Client: The target is a Methanosarcina bacterioferritin: MKGNEKMIEHLNARLAEELTAINQYFVHAEMCEDWNYKRLGEVVEKRAITEMKHAEKLIERILFLEGRPIVSNLNEITIGSFVPEMHENDRRAEEGAIKGYNESIRLASEIGDNDTKSLLESILKEETEHIDWIEAQLDQISHIGIQNYLAQQIYE

My starting minibinder is: MTREEMLAKLRRLRREFEESDDSFSFSPEIMELAAEYLEQFGADDPELFEEYKAFARAILEKLRKQ

Folding the sequences together gives this model.
Amino acid sequence: MKGNEKMIEHLNARLAEELTAINQYFVHAEMCEDWNYKRLGEVVEKRAITEMKHAEKLIERILFLEGRPIVSNLNEITIGSFVPEMHENDRRAEEGAIKGYNESIRLASEIGDNDTKSLLESILKEETEHIDWIEAQLDQISHIGIQNYLAQQIYE
Amino acid sequence: MTREEMLAKLRRLRREFEESDDSFSFSPEIMELAAEYLEQFGADDPELFEEYKAFARAILEKLRKQ
Repeated sequence: MKGNEKMIEHLNARLAEELTAINQYFVHAEMCEDWNYKRLGEVVEKRAITEMKHAEKLIERILFLEGRPIVSNLNEITIGSFVPEMHENDRRAEEGAIKGYNESIRLASEIGDNDTKSLLESILKEETEHIDWIEAQLDQISHIGIQNYLAQQIYE
Repeated sequence: MTREEMLAKLRRLRREFEESDDSFSFSPEIMELAAEYLEQFGADDPELFEEYKAFARAILEKLRKQ
């Protein structure tokens, strides 16, 4: 089905964000493994896998609309050097994604593309769950201190 | 391109990235090939998962050399 060109541009913008997030989250997961925070590393790695699933769904939708997946506009990854910086960088990435998904949902609603709107809403819900978890981690660090927080991250 | 041909190309591009002076940039070629792989074989693919982990490790090692 030939889709709206602006919608395809928005889907490609979300795809670029997802592909960037996959790499950022896998790097952070590998860093957690190196630090021996296995519990934390497992959660971050699972989040990276979820972003892979988002990318697949966006690609499928772009192709259904007879668009072309475009990944040439790469977003910069932001890697923290320690756990609080990792969480803050990931929180910003999720916040940017949420903003972008809300903008794309507004366009999908505006043009009457309900299947795209429904897909983007389902992804947005998962991004909201991601940022909620990250904010909870930052709150825990604030409440119990970094040493107590990290001690709980060593074992799955 | 077959699944194995795509994986072999991803591994070659990762080695080229490892040998380059690039520290933070993604090759558009790597990202396009990964997107093609996702399109044809899906996100639930153990080989693609392992390639993302290997690439993440390559990025991490470059960051440590700075």

How does it sit?

Consultant: Its second and third helices and nearby loops cover a largely helical face of the target. Binder Y52 rests against target I22, F26 and M52, and binder A56 against target F26 and V27. Binder K53, R57 and R64 form salt bridges with the target's acidic E45, E30 and D34. Every structure and binding outcome here comes from a model, not a measurement.

Client: Does swapping in F55P and L60Y on the binder damage the interface?

Consultant: Yes, predicted binding suffers badly. F55 grazes target N23 and L60 rests on target E30 and M31, but the mutant has no reliable placement. Proline may disrupt the third helix, though tyrosine could contribute too.

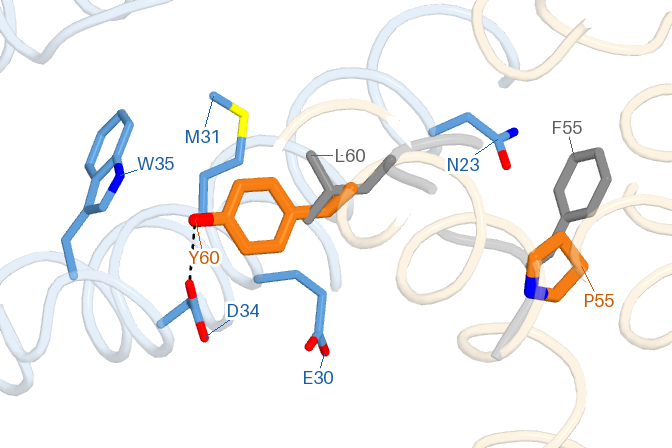
Binder L60Y and F55P near target N23, E30, M31 and D34, with old side chains gray, new ones orange and target residues blue. Throughout, dashed lines are the polar contacts of just the one model drawn; the description keeps to bonds found in a majority of the models.

Client: Is S27N with F49R an upgrade or a downgrade?

Consultant: A predicted upgrade, so this becomes the working design. Binder position 27 makes no lasting contact either way. F49 lies against target F26, E45 and I49, whereas arginine lies against target I49 and M52, close to the target's like-charged K53. Binder K53 adds packing against target E45. These contacts don't clearly explain the gain.

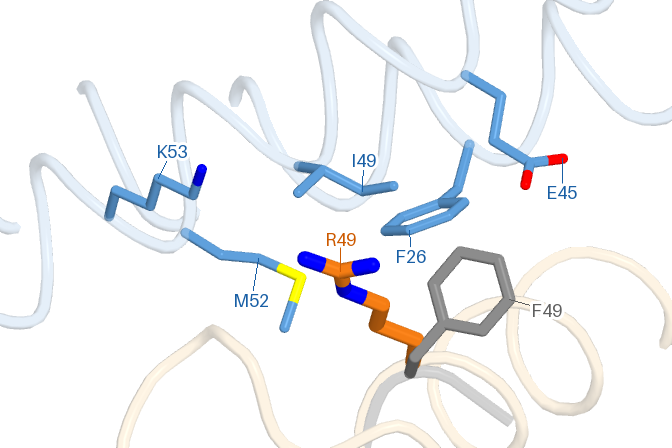
Binder F49R among target F26, E45, I49, M52 and K53.

Client: Would you keep G42F with R49K or drop it?

Consultant: Drop it; predicted binding falls sharply. In the working design, G42 brushes target E56 and R49 meets target I49 and M52. The mutant finds no dependable pose. The loop may need glycine's flexibility, or lysine may replace arginine poorly.

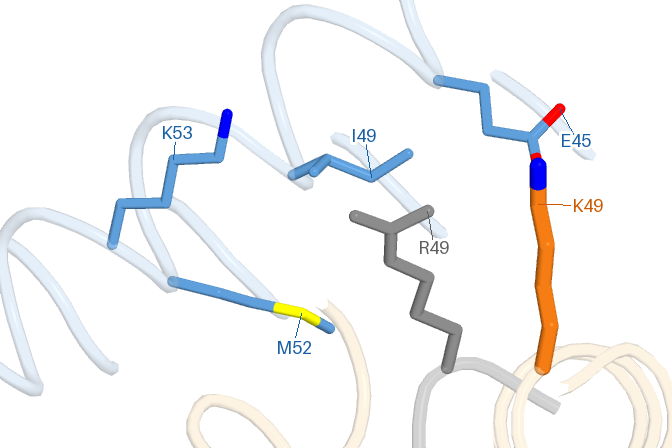
Binder R49K near target E45, I49, M52 and K53.

Client: Do E32I and K53H harm the interface?

Consultant: Yes, binding likely suffers. Binder position 32 touches target V71 either way. Histidine at 53 still packs against target F26 and E45, but trades lysine's salt bridge for hydrogen bonds to target E30 and E45. Losing that charge is a plausible cause.

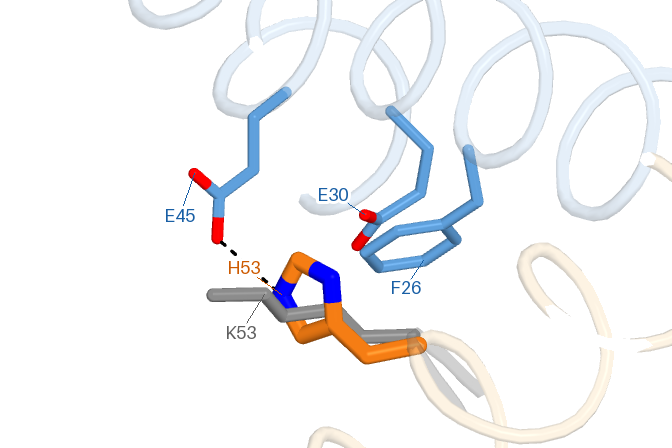
Binder K53H beside target F26, E30 and E45.

Client: Upgrade or downgrade for G42R with D44A?

Consultant: A large predicted downgrade. Arginine turns glycine's light touch on target E56 into a salt bridge, while alanine gives up D44's bridge to target K53. Both mutants replacing G42 fare badly, hinting that the loop favors glycine, though neither isolates it.

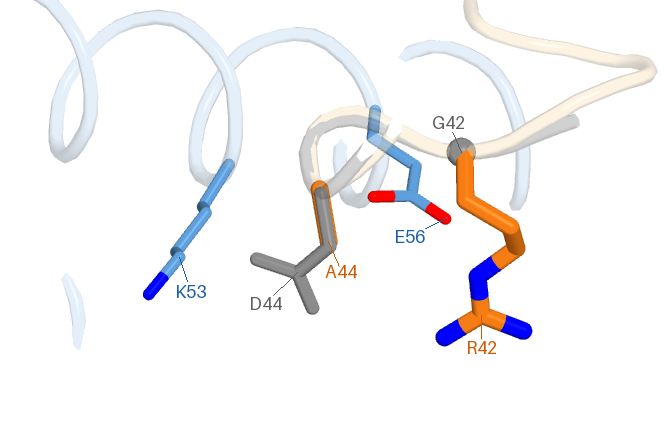
Binder G42R and D44A beside target K53 and E56.

Client: Keep or drop F55L with L60K?

Consultant: Either way; predicted binding hardly shifts, so the working design stays. Position 55 still skims target N23. Lysine at 60 keeps leucine's contact with target M31 and bridges to target D34, but binder R57 loses its own bridge there. The exchange may simply cancel out.

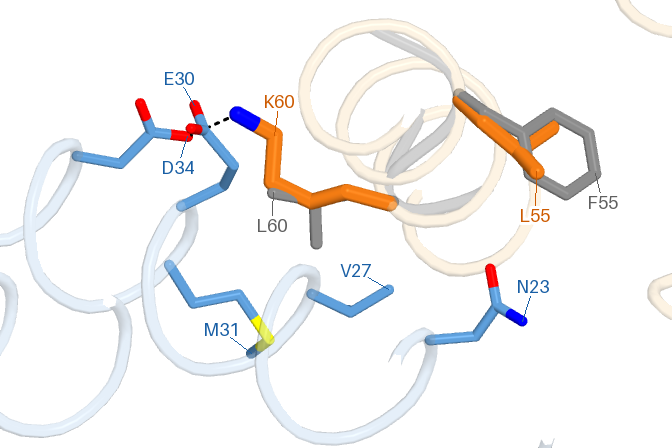
Binder L60K and F55L near target N23, E30, M31 and D34.

Client: Is the interface hurt by Y52I and A56Y?

Consultant: Yes, severely, the model says. No convincing pose remains. Isoleucine removes the ring lying against target I22, F26 and M52, while tyrosine adds bulk where alanine fits against target F26 and V27. Either could be responsible.

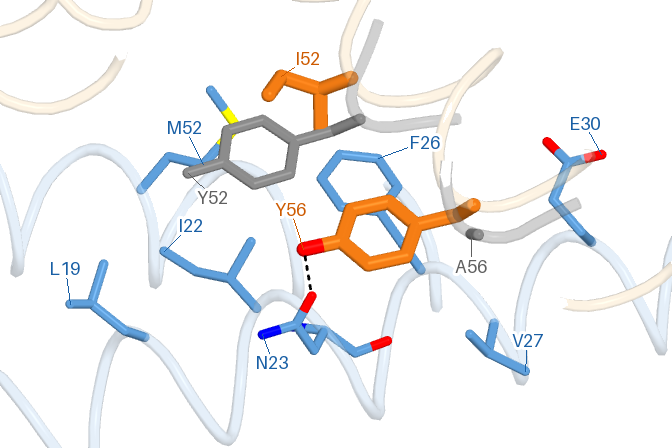
Binder A56Y and Y52I among target I22, F26, V27 and M52.

Client: Is A35Q with A56L a step up or down?

Consultant: Far down in predicted binding, with no trustworthy placement. Both swaps enlarge contacting alanines, A35 against target V71 and A56 against target F26 and V27. Crowding at 56 would fit the previous mutant too.

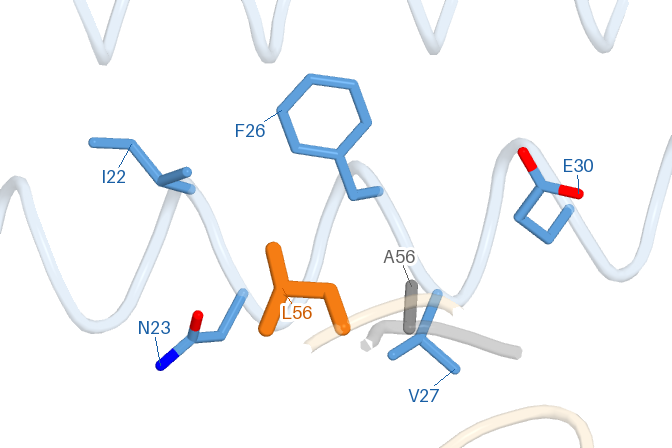
Binder A56L near target N23, F26 and V27.

Client: Would you keep A56Q with L60M?

Consultant: Drop it; computed binding is much weaker. Glutamine retains alanine's contacts and adds a hydrogen bond to target N23, and methionine meets target E30 and M31 as leucine does. However, binder R57 loses its bridge to target D34. Even a hydrogen bond seems not to repay extra bulk at 56.

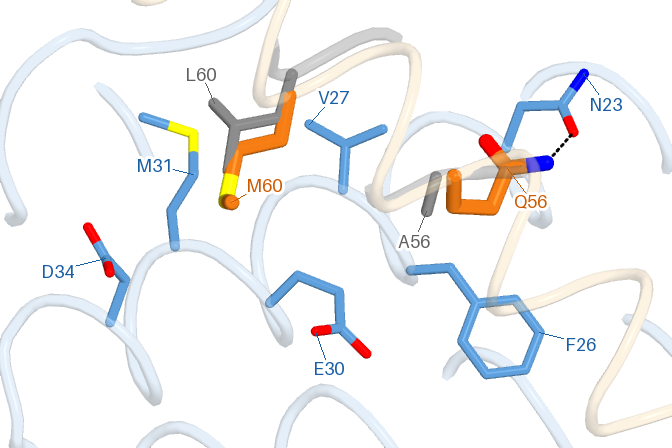
Binder A56Q and L60M near target N23, F26, V27, E30 and M31.

Client: Do L38F and R49K damage the interface?

Consultant: Yes, binding likely suffers greatly. L38 only grazes the target, whereas phenylalanine presses into target L19, I22, M52, A55 and I59. Lysine at 49 keeps target I49 but exchanges target M52 for F26, and binder D44 loses its salt bridge. R49K appears in another poor mutant, so the ring may not be to blame.

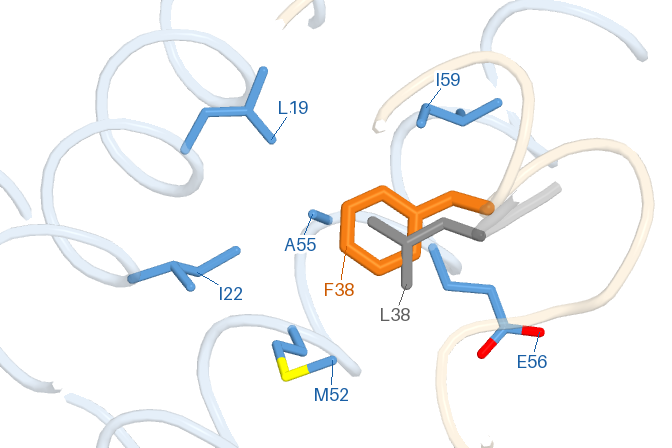
Binder L38F among target L19, I22, M52, A55 and I59.

Client: Are A34L and E50K an upgrade or a downgrade?

Consultant: An upgrade in the predictions, and both join the working design. Leucine just reaches target N23, where alanine has no stable contact, and position 50 has none before or after. Binder S25 gains a backbone hydrogen bond with target I77, and binder F26 and E32 add contacts with target N75 and S72. Binder E39 loses target L63, and binder D44 its bridge. The gain may be indirect, through better seating on the target's loop.

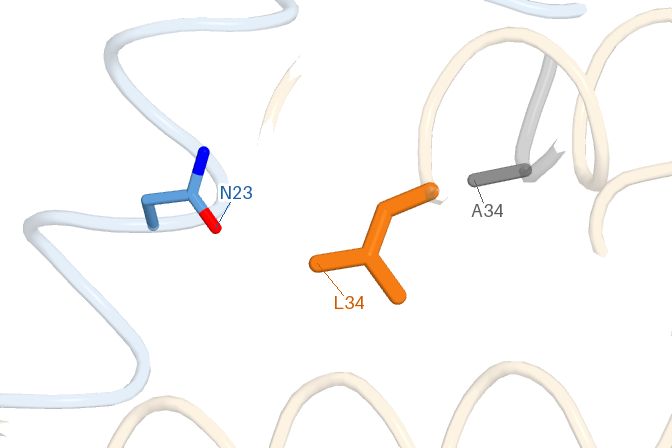
Binder A34L beside target N23.

Client: Keep or drop S25N with R64K?

Consultant: Either way; modelled binding is level, so I leave the working design alone. Asparagine preserves serine's bond to target I77, which needs only backbone atoms, and adds packing there. Lysine preserves arginine's bridge to target D34.

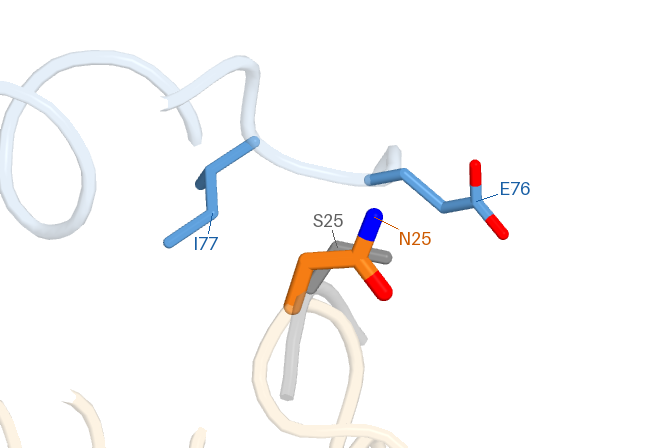
Binder S25N beside target E76 and I77.

Client: Would L38N and K53Q damage the interface?

Consultant: Yes, heavily, by prediction, leaving no credible pose. L38 now packs against target M52, A55 and E56, a partly greasy patch that probably suits asparagine poorly. Glutamine also removes the charge that pairs with target E45.

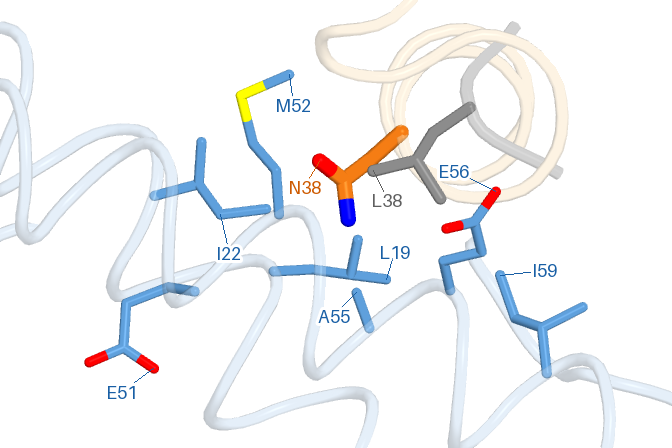
Binder L38N, laid onto the earlier design's pose, near target M52, A55 and E56.

Client: Upgrade or downgrade for M31Q with A35L?

Consultant: Neither; a predicted sideways move, not carried forward. Glutamine hydrogen-bonds to target N23, which methionine only packs against. Leucine keeps alanine's contact with target V71, leaves target L19 and reaches target I59, P69 and I70. Perhaps offsetting this, the binder's loop loses its contacts with target N75, I77 and I79.

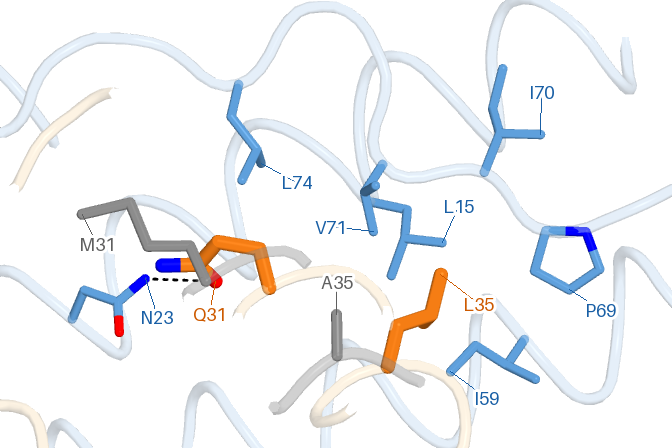
Binder A35L and M31Q near target N23, I59, P69, V71 and L74.

Client: Would you keep M31Q paired with E39R?

Consultant: Either way; expected binding doesn't move, and the working design stands. Glutamine again bonds to target N23, and arginine adds target L63 to glutamate's contact with target I59. Salt bridges form to target K53 and E30, but the same loop contacts disappear.

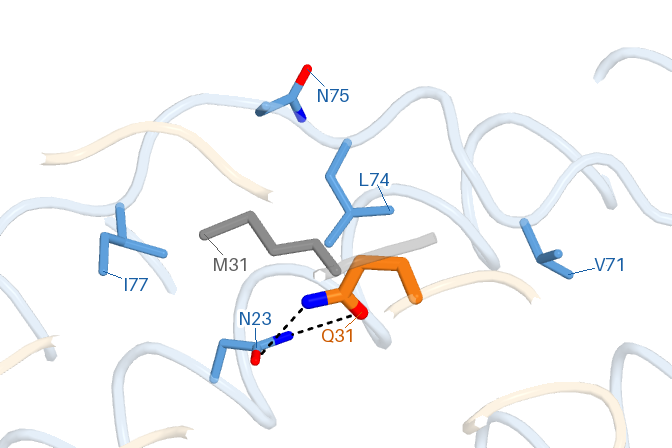
Binder M31Q near target N23, L74, N75 and I77.

Client: Do K53R and R57Y harm the interface?

Consultant: Yes, predicted binding drops steeply. The pose shifts, and the salt bridges from these positions to target E45, E30 and D34 vanish. Arginine only skims target E30 and E33, tyrosine hydrogen-bonds to target D34, and the binder's loop loses contacts. Positive charge at 53 evidently doesn't guarantee the pairing.

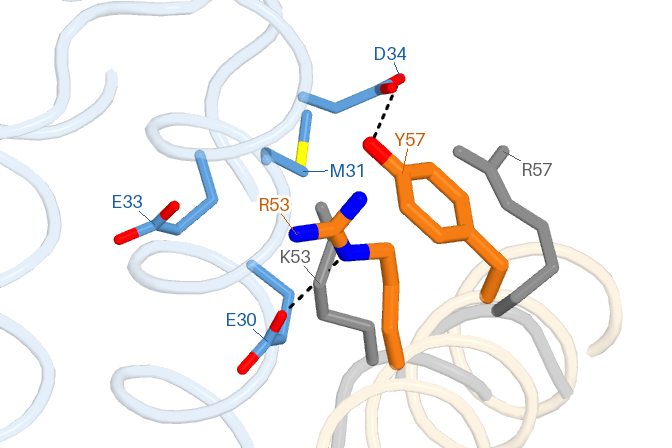
Binder K53R and R57Y near target E30, E33 and D34, with the old binder laid onto the new pose.

Client: Is F24V with D44R a step up or down?

Consultant: Neither, in the model, so I don't adopt it. Valine loses the ring's contact with target I79 and just brushes target I77. Arginine replaces a like-charge encounter with target E56 with a salt bridge. Loss and gain may balance.

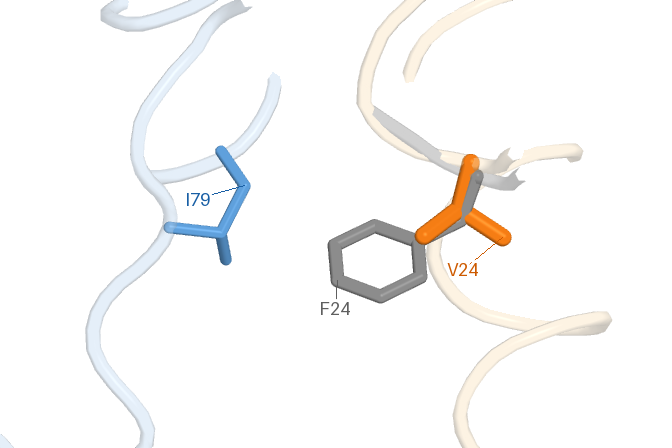
Binder F24V beside target I79.

Client: Keep or drop M31R with R57K?

Consultant: Either way; predicted binding is similar, and the working design is unchanged. Arginine at 31 keeps target N23, adds target L74 and bonds to the backbone of target N75. Lysine at 57 touches target E30 but loses arginine's bridges, and the binder's loop sheds contacts. Those bridges therefore look negotiable.

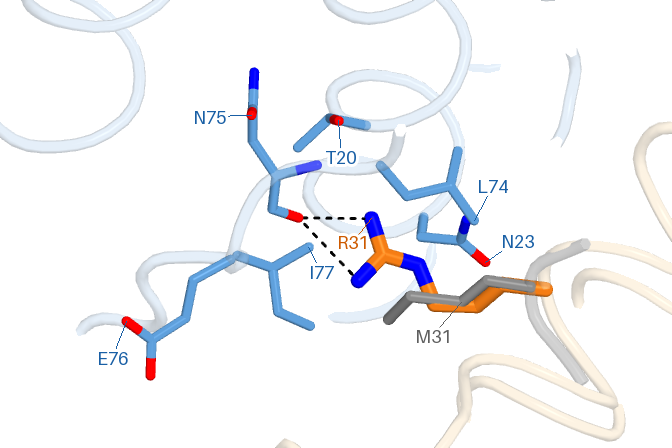
Binder M31R near target N23, L74 and N75.

Client: Do E39P and L60M damage the interface?

Consultant: No, binding likely holds, without improving enough to replace the working design. Proline still meets target I59, and methionine trades target V27 for D34. Binder M31 gains target L19 and V71 while several loop contacts go. Tolerance of L60M here points to A56Q as the likelier problem in their shared mutant.

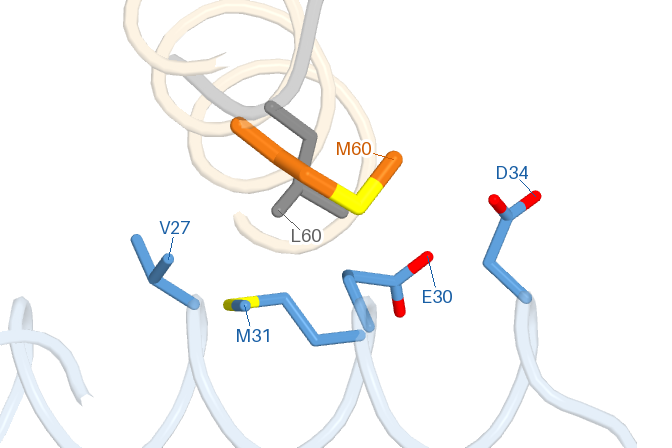
Binder L60M near target V27, E30, M31 and D34.

Client: Which design comes out best?

Consultant: The one carrying S27N, F49R, A34L and E50K, predicted to bind far better than the start, with a confidently modelled interface: MTREEMLAKLRRLRREFEESDDSFSFNPEIMELLAEYLEQFGADDPELRKEYKAFARAILEKLRKQ

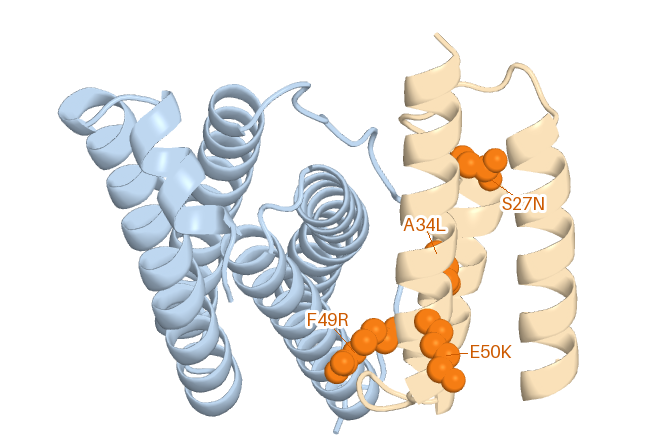
The final complex, target pale blue and binder pale orange, with side chains that differ from the start as orange spheres.

Client: So what does this target want from a binder?

Consultant: The predictions favor a close hydrophobic fit around target I22, F26, V27 and M52, with an aromatic at binder 52, a small alanine at 56 and leucine at 38. They favor positive side chains facing the target's acids, especially lysine at 53 for target E45, supported by 57 and 64 for target E30 and D34. The best design also has arginine at 49 against target I49, and its loop at 24 to 26 lies along target L74 to I79.

Binder positions 31, 39 and 60 accept some variety. Avoid enlarging A56, replacing G42 or K53, shortening R49 to lysine, or putting proline at 55. Because every swap comes paired, these are inferences, and extra contacts alone often bring no predicted gain.